The site on this EthD family reductase posed a problem of mixed chemistry. Its largely helical surface placed nonpolar side chains beside acidic and basic ones, so a nanobody had to cover the greasy parts without stranding charged groups away from water. All structures and outcomes below came from computational prediction, not measurement, and real binding may differ.

Target sequence: MTHAFVVQLHIPAEHEAEFNRVYDTEHFPMLSKVPGVRSAARYRLEHSTVPGMQRYLTIYELDSPDVMKSAAWEKAGAYGDWATNIRPLLTSRHHSVFERIA

Starting nanobody: AVQLQASGGGFVQPGGSLRLSCAASGFTSNILVMGWFRQAPGKEREFVSAIVVRSGSTYYADSVKGRFTISRDNSKNTVYLQMNSLRAEDTATYYCAALDISKGLKPLWDYWGQGTQVTVSS

Folding the sequences together gives this model.
Amino acid sequence: MTHAFVVQLHIPAEHEAEFNRVYDTEHFPMLSKVPGVRSAARYRLEHSTVPGMQRYLTIYELDSPDVMKSAAWEKAGAYGDWATNIRPLLTSRHHSVFERIA
Amino acid sequence: AVQLQASGGGFVQPGGSLRLSCAASGFTSNILVMGWFRQAPGKEREFVSAIVVRSGSTYYADSVKGRFTISRDNSKNTVYLQMNSLRAEDTATYYCAALDISKGLKPLWDYWGQGTQVTVSS
Repeated sequence: MTHAFVVQLHIPAEHEAEFNRVYDTEHFPMLSKVPGVRSAARYRLEHSTVPGMQRYLTIYELDSPDVMKSAAWEKAGAYGDWATNIRPLLTSRHHSVFERIA
Repeated sequence: AVQLQASGGGFVQPGGSLRLSCAASGFTSNILVMGWFRQAPGKEREFVSAIVVRSGSTYYADSVKGRFTISRDNSKNTVYLQMNSLRAEDTATYYCAALDISKGLKPLWDYWGQGTQVTVSS
């Protein structure tokens, strides 16, 4: 049964260009290649009824939540500049796991 | 598999311009990002620029911002690097590269073209 790992992130405008560079060219591709990740997509907020909604969304479709516990996932998440240079600059970060029901 | 063909290098005086091309052929439907790297003799290969295929978002190394422009022609699966205001320190072999989301974790950049030489000298 597949699961969705949903990541919602917000970053100050002055860091947005570097955030997107590292995400698009390092972090997102590395996680997308981890065994057990079926698909992945990044989205930018167009509209929300929630004031202050995070501007960036990533959805990873996983074979199982155990994918996120794997050594490959941990190694991919630590690759490049994300953990050291981007993560400390995030002002809002929500992680959710959803089980597919249809 | 994907093949990348880079072209457009040459000799140019400082302040001059060149346009590099990288044509992708083969099974390109899973290419997420295309980009350019360069390597000068005795130095490590360094990132120059990248373009995200789906969104068209572009990224540049600090050393080339404002001087280089990456673009893509979707109908030809071709990426261009317009290099303006060239300096001696831009002298390098330029390599195009592509990220294929269906390939394994290593290396991150899955396909590499043959290099094309750019030489900036008076």

Residues were numbered sequentially along each chain, not by an antibody scheme. In the starting model, the binder's CDR1 loop lay against target F28 and P29, and CDR2 met target N20, R21 and D24. CDR3 covered much of the target stretch from P29 to V34, with binder D110 forming a salt bridge to target K33. Each round altered the incumbent, the best design up to that point, and was ranked against it.

## Round 1: G104D

G104D placed an aspartate in CDR3, where the glycine's backbone had hydrogen-bonded to target K33. The modelled interaction became much weaker, and the starting design remained the incumbent. No reliable bound arrangement was predicted, so new contacts could not be assessed. Glycine adopts backbone angles that other residues resist, and the loop may have needed that freedom.

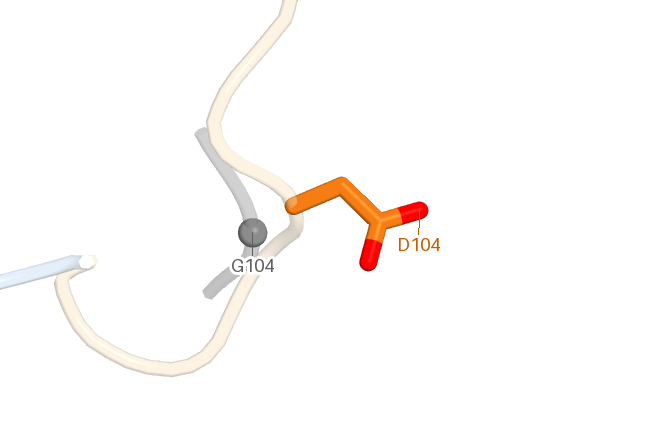
G104D is shown with the old residue in gray and the new in orange; target residues, blue in close-ups, are too distant to appear here. Each close-up shows one of several predicted models, with close polar atoms joined by dashes; the text follows the consensus of the predictions, so the two can differ.

## Round 2: L99I

Binder L99, in CDR3, rested against target P29, and L99I exchanged it for its isomer. This made the modelled interaction much stronger, and the variant became the incumbent. I99 still touched P29. Elsewhere, binder Y59 reached target T25, binder L105 reached target A72, and the backbone of binder P107 hydrogen-bonded to target K33, while binder L108 left P29. Branching nearer the backbone may have reseated the loop and improved the wider fit.

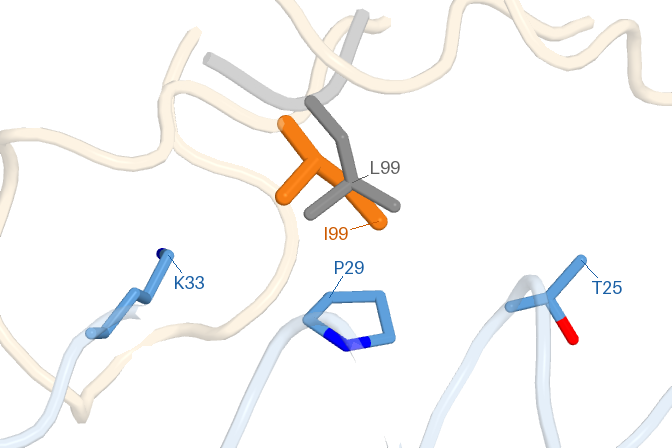
L99I is shown with target T25, P29 and K33.

## Round 3: Y59Q

Y59Q replaced a CDR2 tyrosine that lay across target N20, R21, D24 and T25 and hydrogen-bonded to D24 and the N20 backbone. A much weaker modelled interaction resulted. The variant could not be placed on the target with confidence. Glutamine can form hydrogen bonds, but probably lacked the broad, rigid surface that the ring offered this helix.

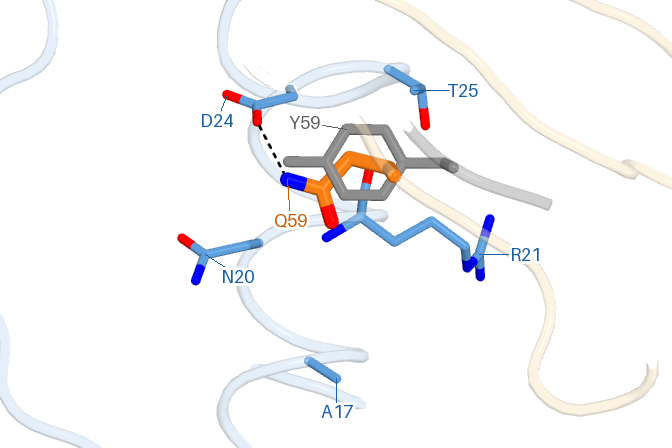
Y59Q appears beside target A17, N20, R21, D24 and T25.

## Round 4: G104S

G104S added a small polar side chain to the glycine whose backbone bonded to target K33. The modelled interaction weakened, and the incumbent stood. Serine preserved the hydrogen bond, and binder L108 regained target P29, so the contacts did not explain the decline. Even a small, neutral side chain may have strained the loop.

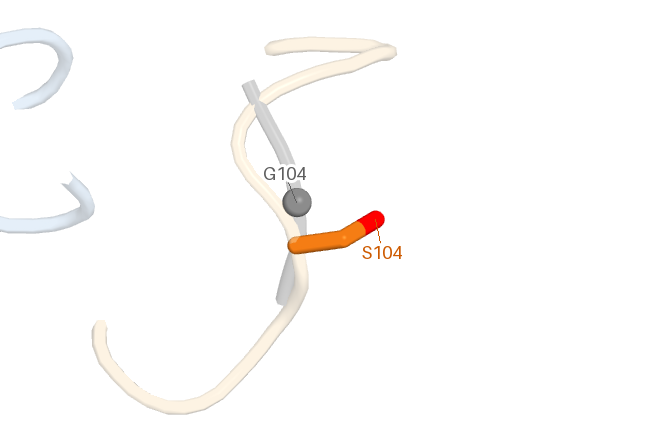
G104S is shown with no target residue near enough to draw.

## Round 5: G104E

With G104E, the same backbone partner of target K33 became a glutamate. The modelled interaction was weaker than the incumbent's, although the hydrogen bond survived and other contacts were unchanged. Since neutral and acidic replacements had both lost ground, the loss of glycine's flexibility was a likelier common cause than charge.

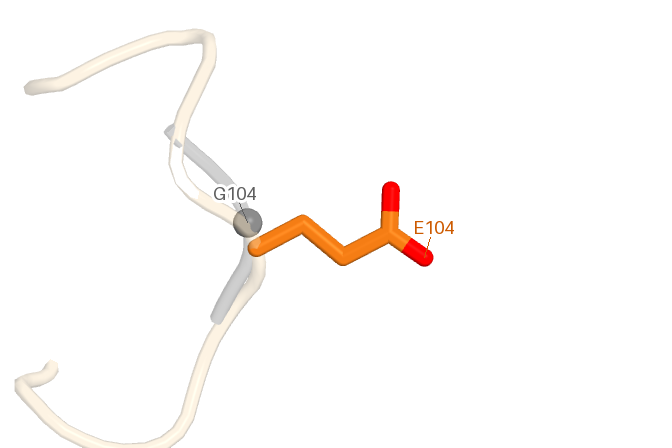
The view of G104E has no target residue within drawing range.

## Round 6: L105D

Binder L105 sat against target M30, K33, V34 and A72 before L105D made it short and acidic. The modelled interaction weakened sharply. Aspartate only grazed M30 and K33, and binder P107 lost its hydrogen bond to K33, although binder L108 regained target P29. This mostly nonpolar patch probably could not repay the cost of stripping water from a carboxylate, despite the nearby lysine.

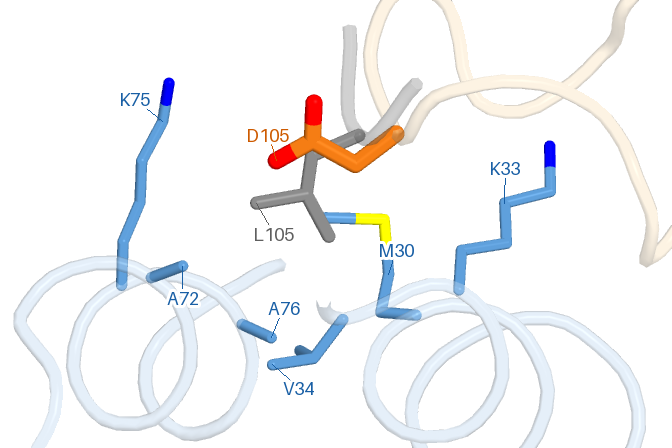
L105D is shown among target M30, K33, V34, A72, K75 and A76.

## Round 7: D100V

D100V removed the charge from a CDR3 residue that only brushed target K33. The result was a weaker modelled interaction, and aspartate was retained. The V100 backbone and binder S102 now hydrogen-bonded to K33, while binder K103 touched K33 and bonded to the backbone of target S32. However, binder L32 lost target F28, binder G104 lost its bond to K33, and binder L105 lost target M30. The loop apparently rearranged, and its new polar contacts may not have compensated for the lost packing.

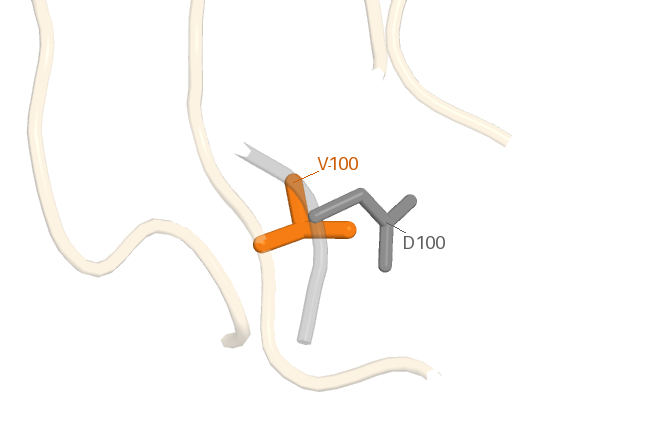
D100V is pictured with no target residue close enough to include.

## Round 8: I101N

I101N put a polar amide in place of the CDR3 isoleucine that leaned on target S32. It weakened the modelled interaction and was dropped. Asparagine made only marginal contact with target S32 and K33, and binder L32 lost target F28. Nonpolar packing seemed more useful here than hydrogen-bonding potential, even opposite a serine.

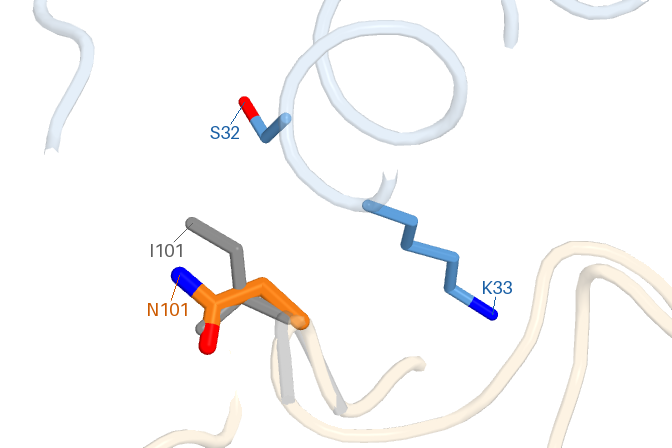
I101N appears with target S32 and K33.

## Round 9: L105E

L105E introduced glutamate where leucine contacted target M30, K33, V34 and A72. The modelled interaction came out much weaker. Of those partners, E105 kept only K33, while binder L108 regained target P29. Being longer than aspartate did not restore the nonpolar contacts, which suggested that an acidic group suited this patch poorly at either length.

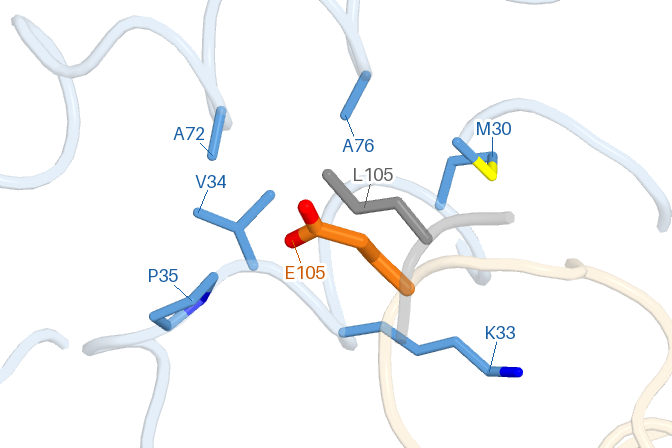
L105E is shown with target M30, K33, V34, P35, A72 and A76.

## Round 10: Y59T

Y59T kept a hydroxyl but removed the ring that spanned target N20, R21, D24 and T25. Relative to the incumbent, the modelled interaction was far weaker. The prediction yielded no dependable binding geometry. Threonine was probably too short either to cover the helix or to put its hydroxyl where tyrosine's had been.

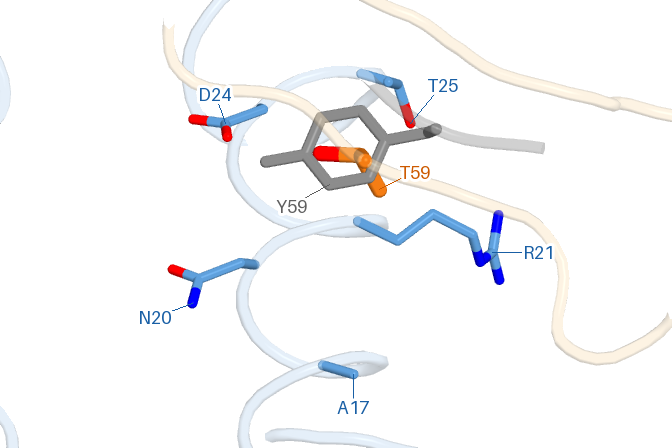
Target A17, N20, R21, D24 and T25 are drawn around Y59T.

## Round 11: V52G

V52G deleted the CDR2 side chain that pressed against target D24. A large weakening of the modelled interaction followed. Glycine made no lasting contact with the target, and binder Y59 lost its hydrogen bond to the target N20 backbone. Valine may therefore have both filled space at the interface and helped position the tyrosine.

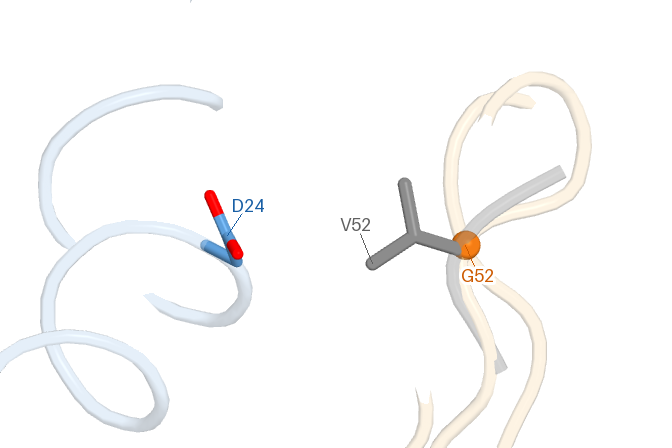
V52G is shown next to target D24.

## Round 12: I101V

I101V trimmed one carbon from the isoleucine resting on target S32. The modelled interaction grew stronger, and the substitution joined L99I in the incumbent. Valine kept the S32 contact, and binder L108 again met target P29. Unlike asparagine, valine preserved a nonpolar, beta-branched shape, and its smaller size may have let CDR3 settle more closely.

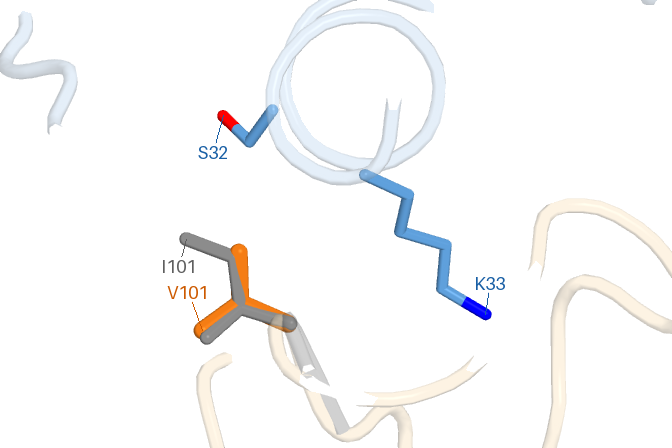
I101V is drawn alongside target S32 and K33.

## Round 13: L105Y

L105Y brought an aromatic ring to the position facing target M30, K33, V34 and A72. The modelled interaction became weaker, so leucine stayed. Tyrosine held M30, K33 and A72 but lost V34. Its ring probably supplied some of the nonpolar surface that the acids had lacked, while fitting less well than leucine.

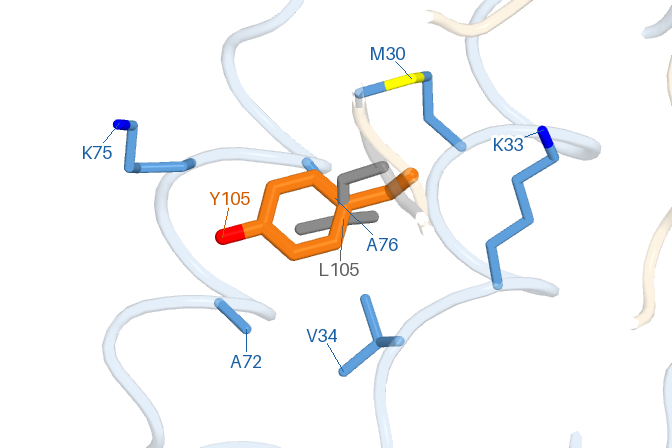
L105Y appears among target M30, K33, V34, A72, K75 and A76.

## Round 14: Y59E

Y59E substituted an acid for the tyrosine that hydrogen-bonded to target D24 and the N20 backbone. The modelled interaction weakened greatly. Glutamate still lay against target N20, R21, D24 and T25, but traded those bonds for one to the R21 backbone and brought its negative charge near D24. Binder F47 gained target T25, and binder V101 lost target S32. Repulsion likely contributed, although the results with glutamine and threonine suggested that losing tyrosine was costly in itself.

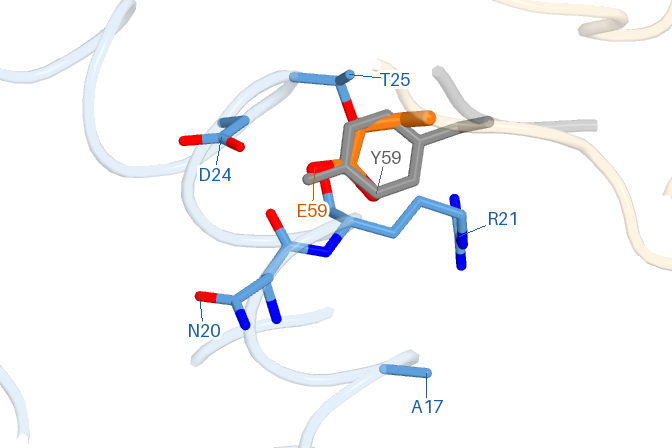
Y59E is shown with target A17, N20, R21, D24 and T25.

## Round 15: P107R

Binder P107 hydrogen-bonded to target K33 through its backbone, and P107R replaced its rigid ring with a long, basic side chain. The modelled interaction strengthened, and the substitution was carried forward with L99I and I101V. Arginine kept the same bond and gained no partner, leaving the improvement unexplained by contacts. Release of proline's backbone constraint was one possibility.

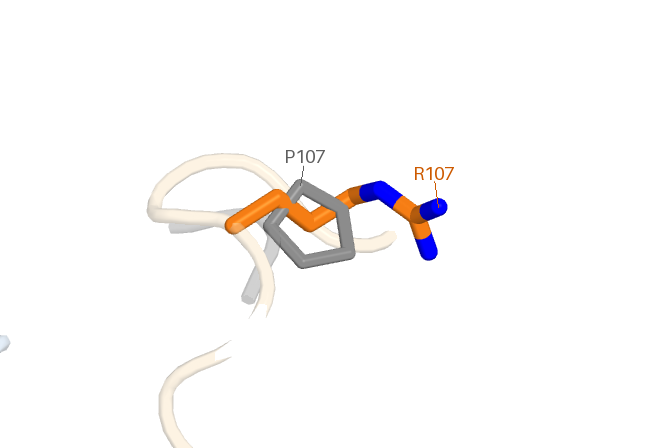
P107R is shown without target residues, none being close enough to draw.

## Round 16: N30S and L32I

N30S and L32I changed CDR1 together. Binder N30 had no persistent target contact, whereas binder L32 lay on target F28 and P29. The pair gave a stronger modelled interaction and entered the incumbent. S30 likewise made no stable contact, and I32 kept the same partners. A subtle change in packing or loop shape was plausible, but neither substitution was tested alone, so neither could be credited.

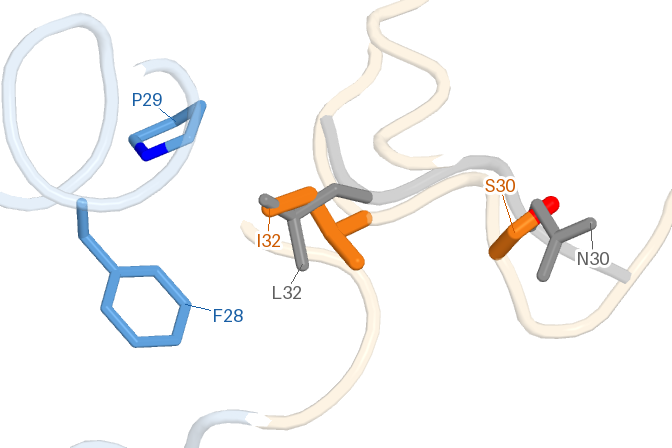
N30S and L32I are shown with target F28 and P29.

## The final design and what the predictions favored

The best design overall carried N30S, L32I, L99I, I101V and P107R. Its modelled interaction was much stronger than that of the starting nanobody, and its interface was predicted with confidence.

Final nanobody: AVQLQASGGGFVQPGGSLRLSCAASGFTSSIIVMGWFRQAPGKEREFVSAIVVRSGSTYYADSVKGRFTISRDNSKNTVYLQMNSLRAEDTATYYCAAIDVSKGLKRLWDYWGQGTQVTVSS

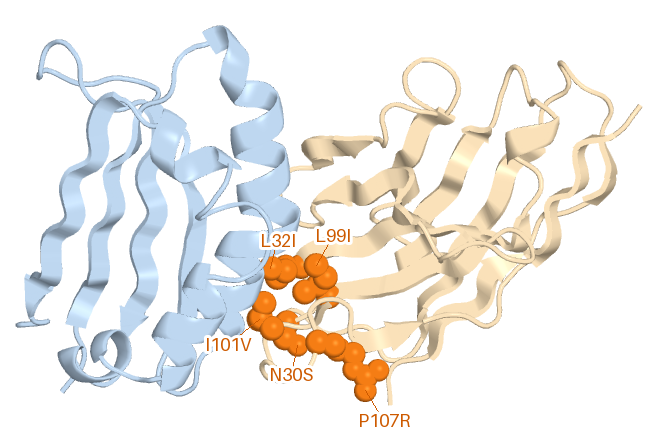
The whole final complex is shown with the target in pale blue, the binder in pale orange and the side chains that differ from the start as orange spheres.

Against the polar target stretch from N20 to T25, the predictions favored tyrosine at binder position 59, combining broad packing with hydrogen bonds, supported by valine at 52. Further along, they favored branched nonpolar side chains: binder I32 on target F28 and P29, binder I99 on P29, binder V101 on target S32, and binder L105 on the patch around target M30, V34 and A72. Exact shape mattered, since positions 99 and 101 improved without changing their own partners.

Target K33 was held by backbone hydrogen bonds from binder G104, R107 and L108 and by the salt bridge from binder D110. Here the predictions preferred glycine at 104 and arginine over proline at 107. L108, which also touched target E26, M30 and Y79, was never varied, nor was D110.

The changes to avoid, on these predictions, were replacing the binder's tyrosine at 59 with a smaller polar or acidic residue, removing the side chain at 52, adding one at 104, and putting valine at 100, asparagine at 101, or tyrosine and especially an acid at 105.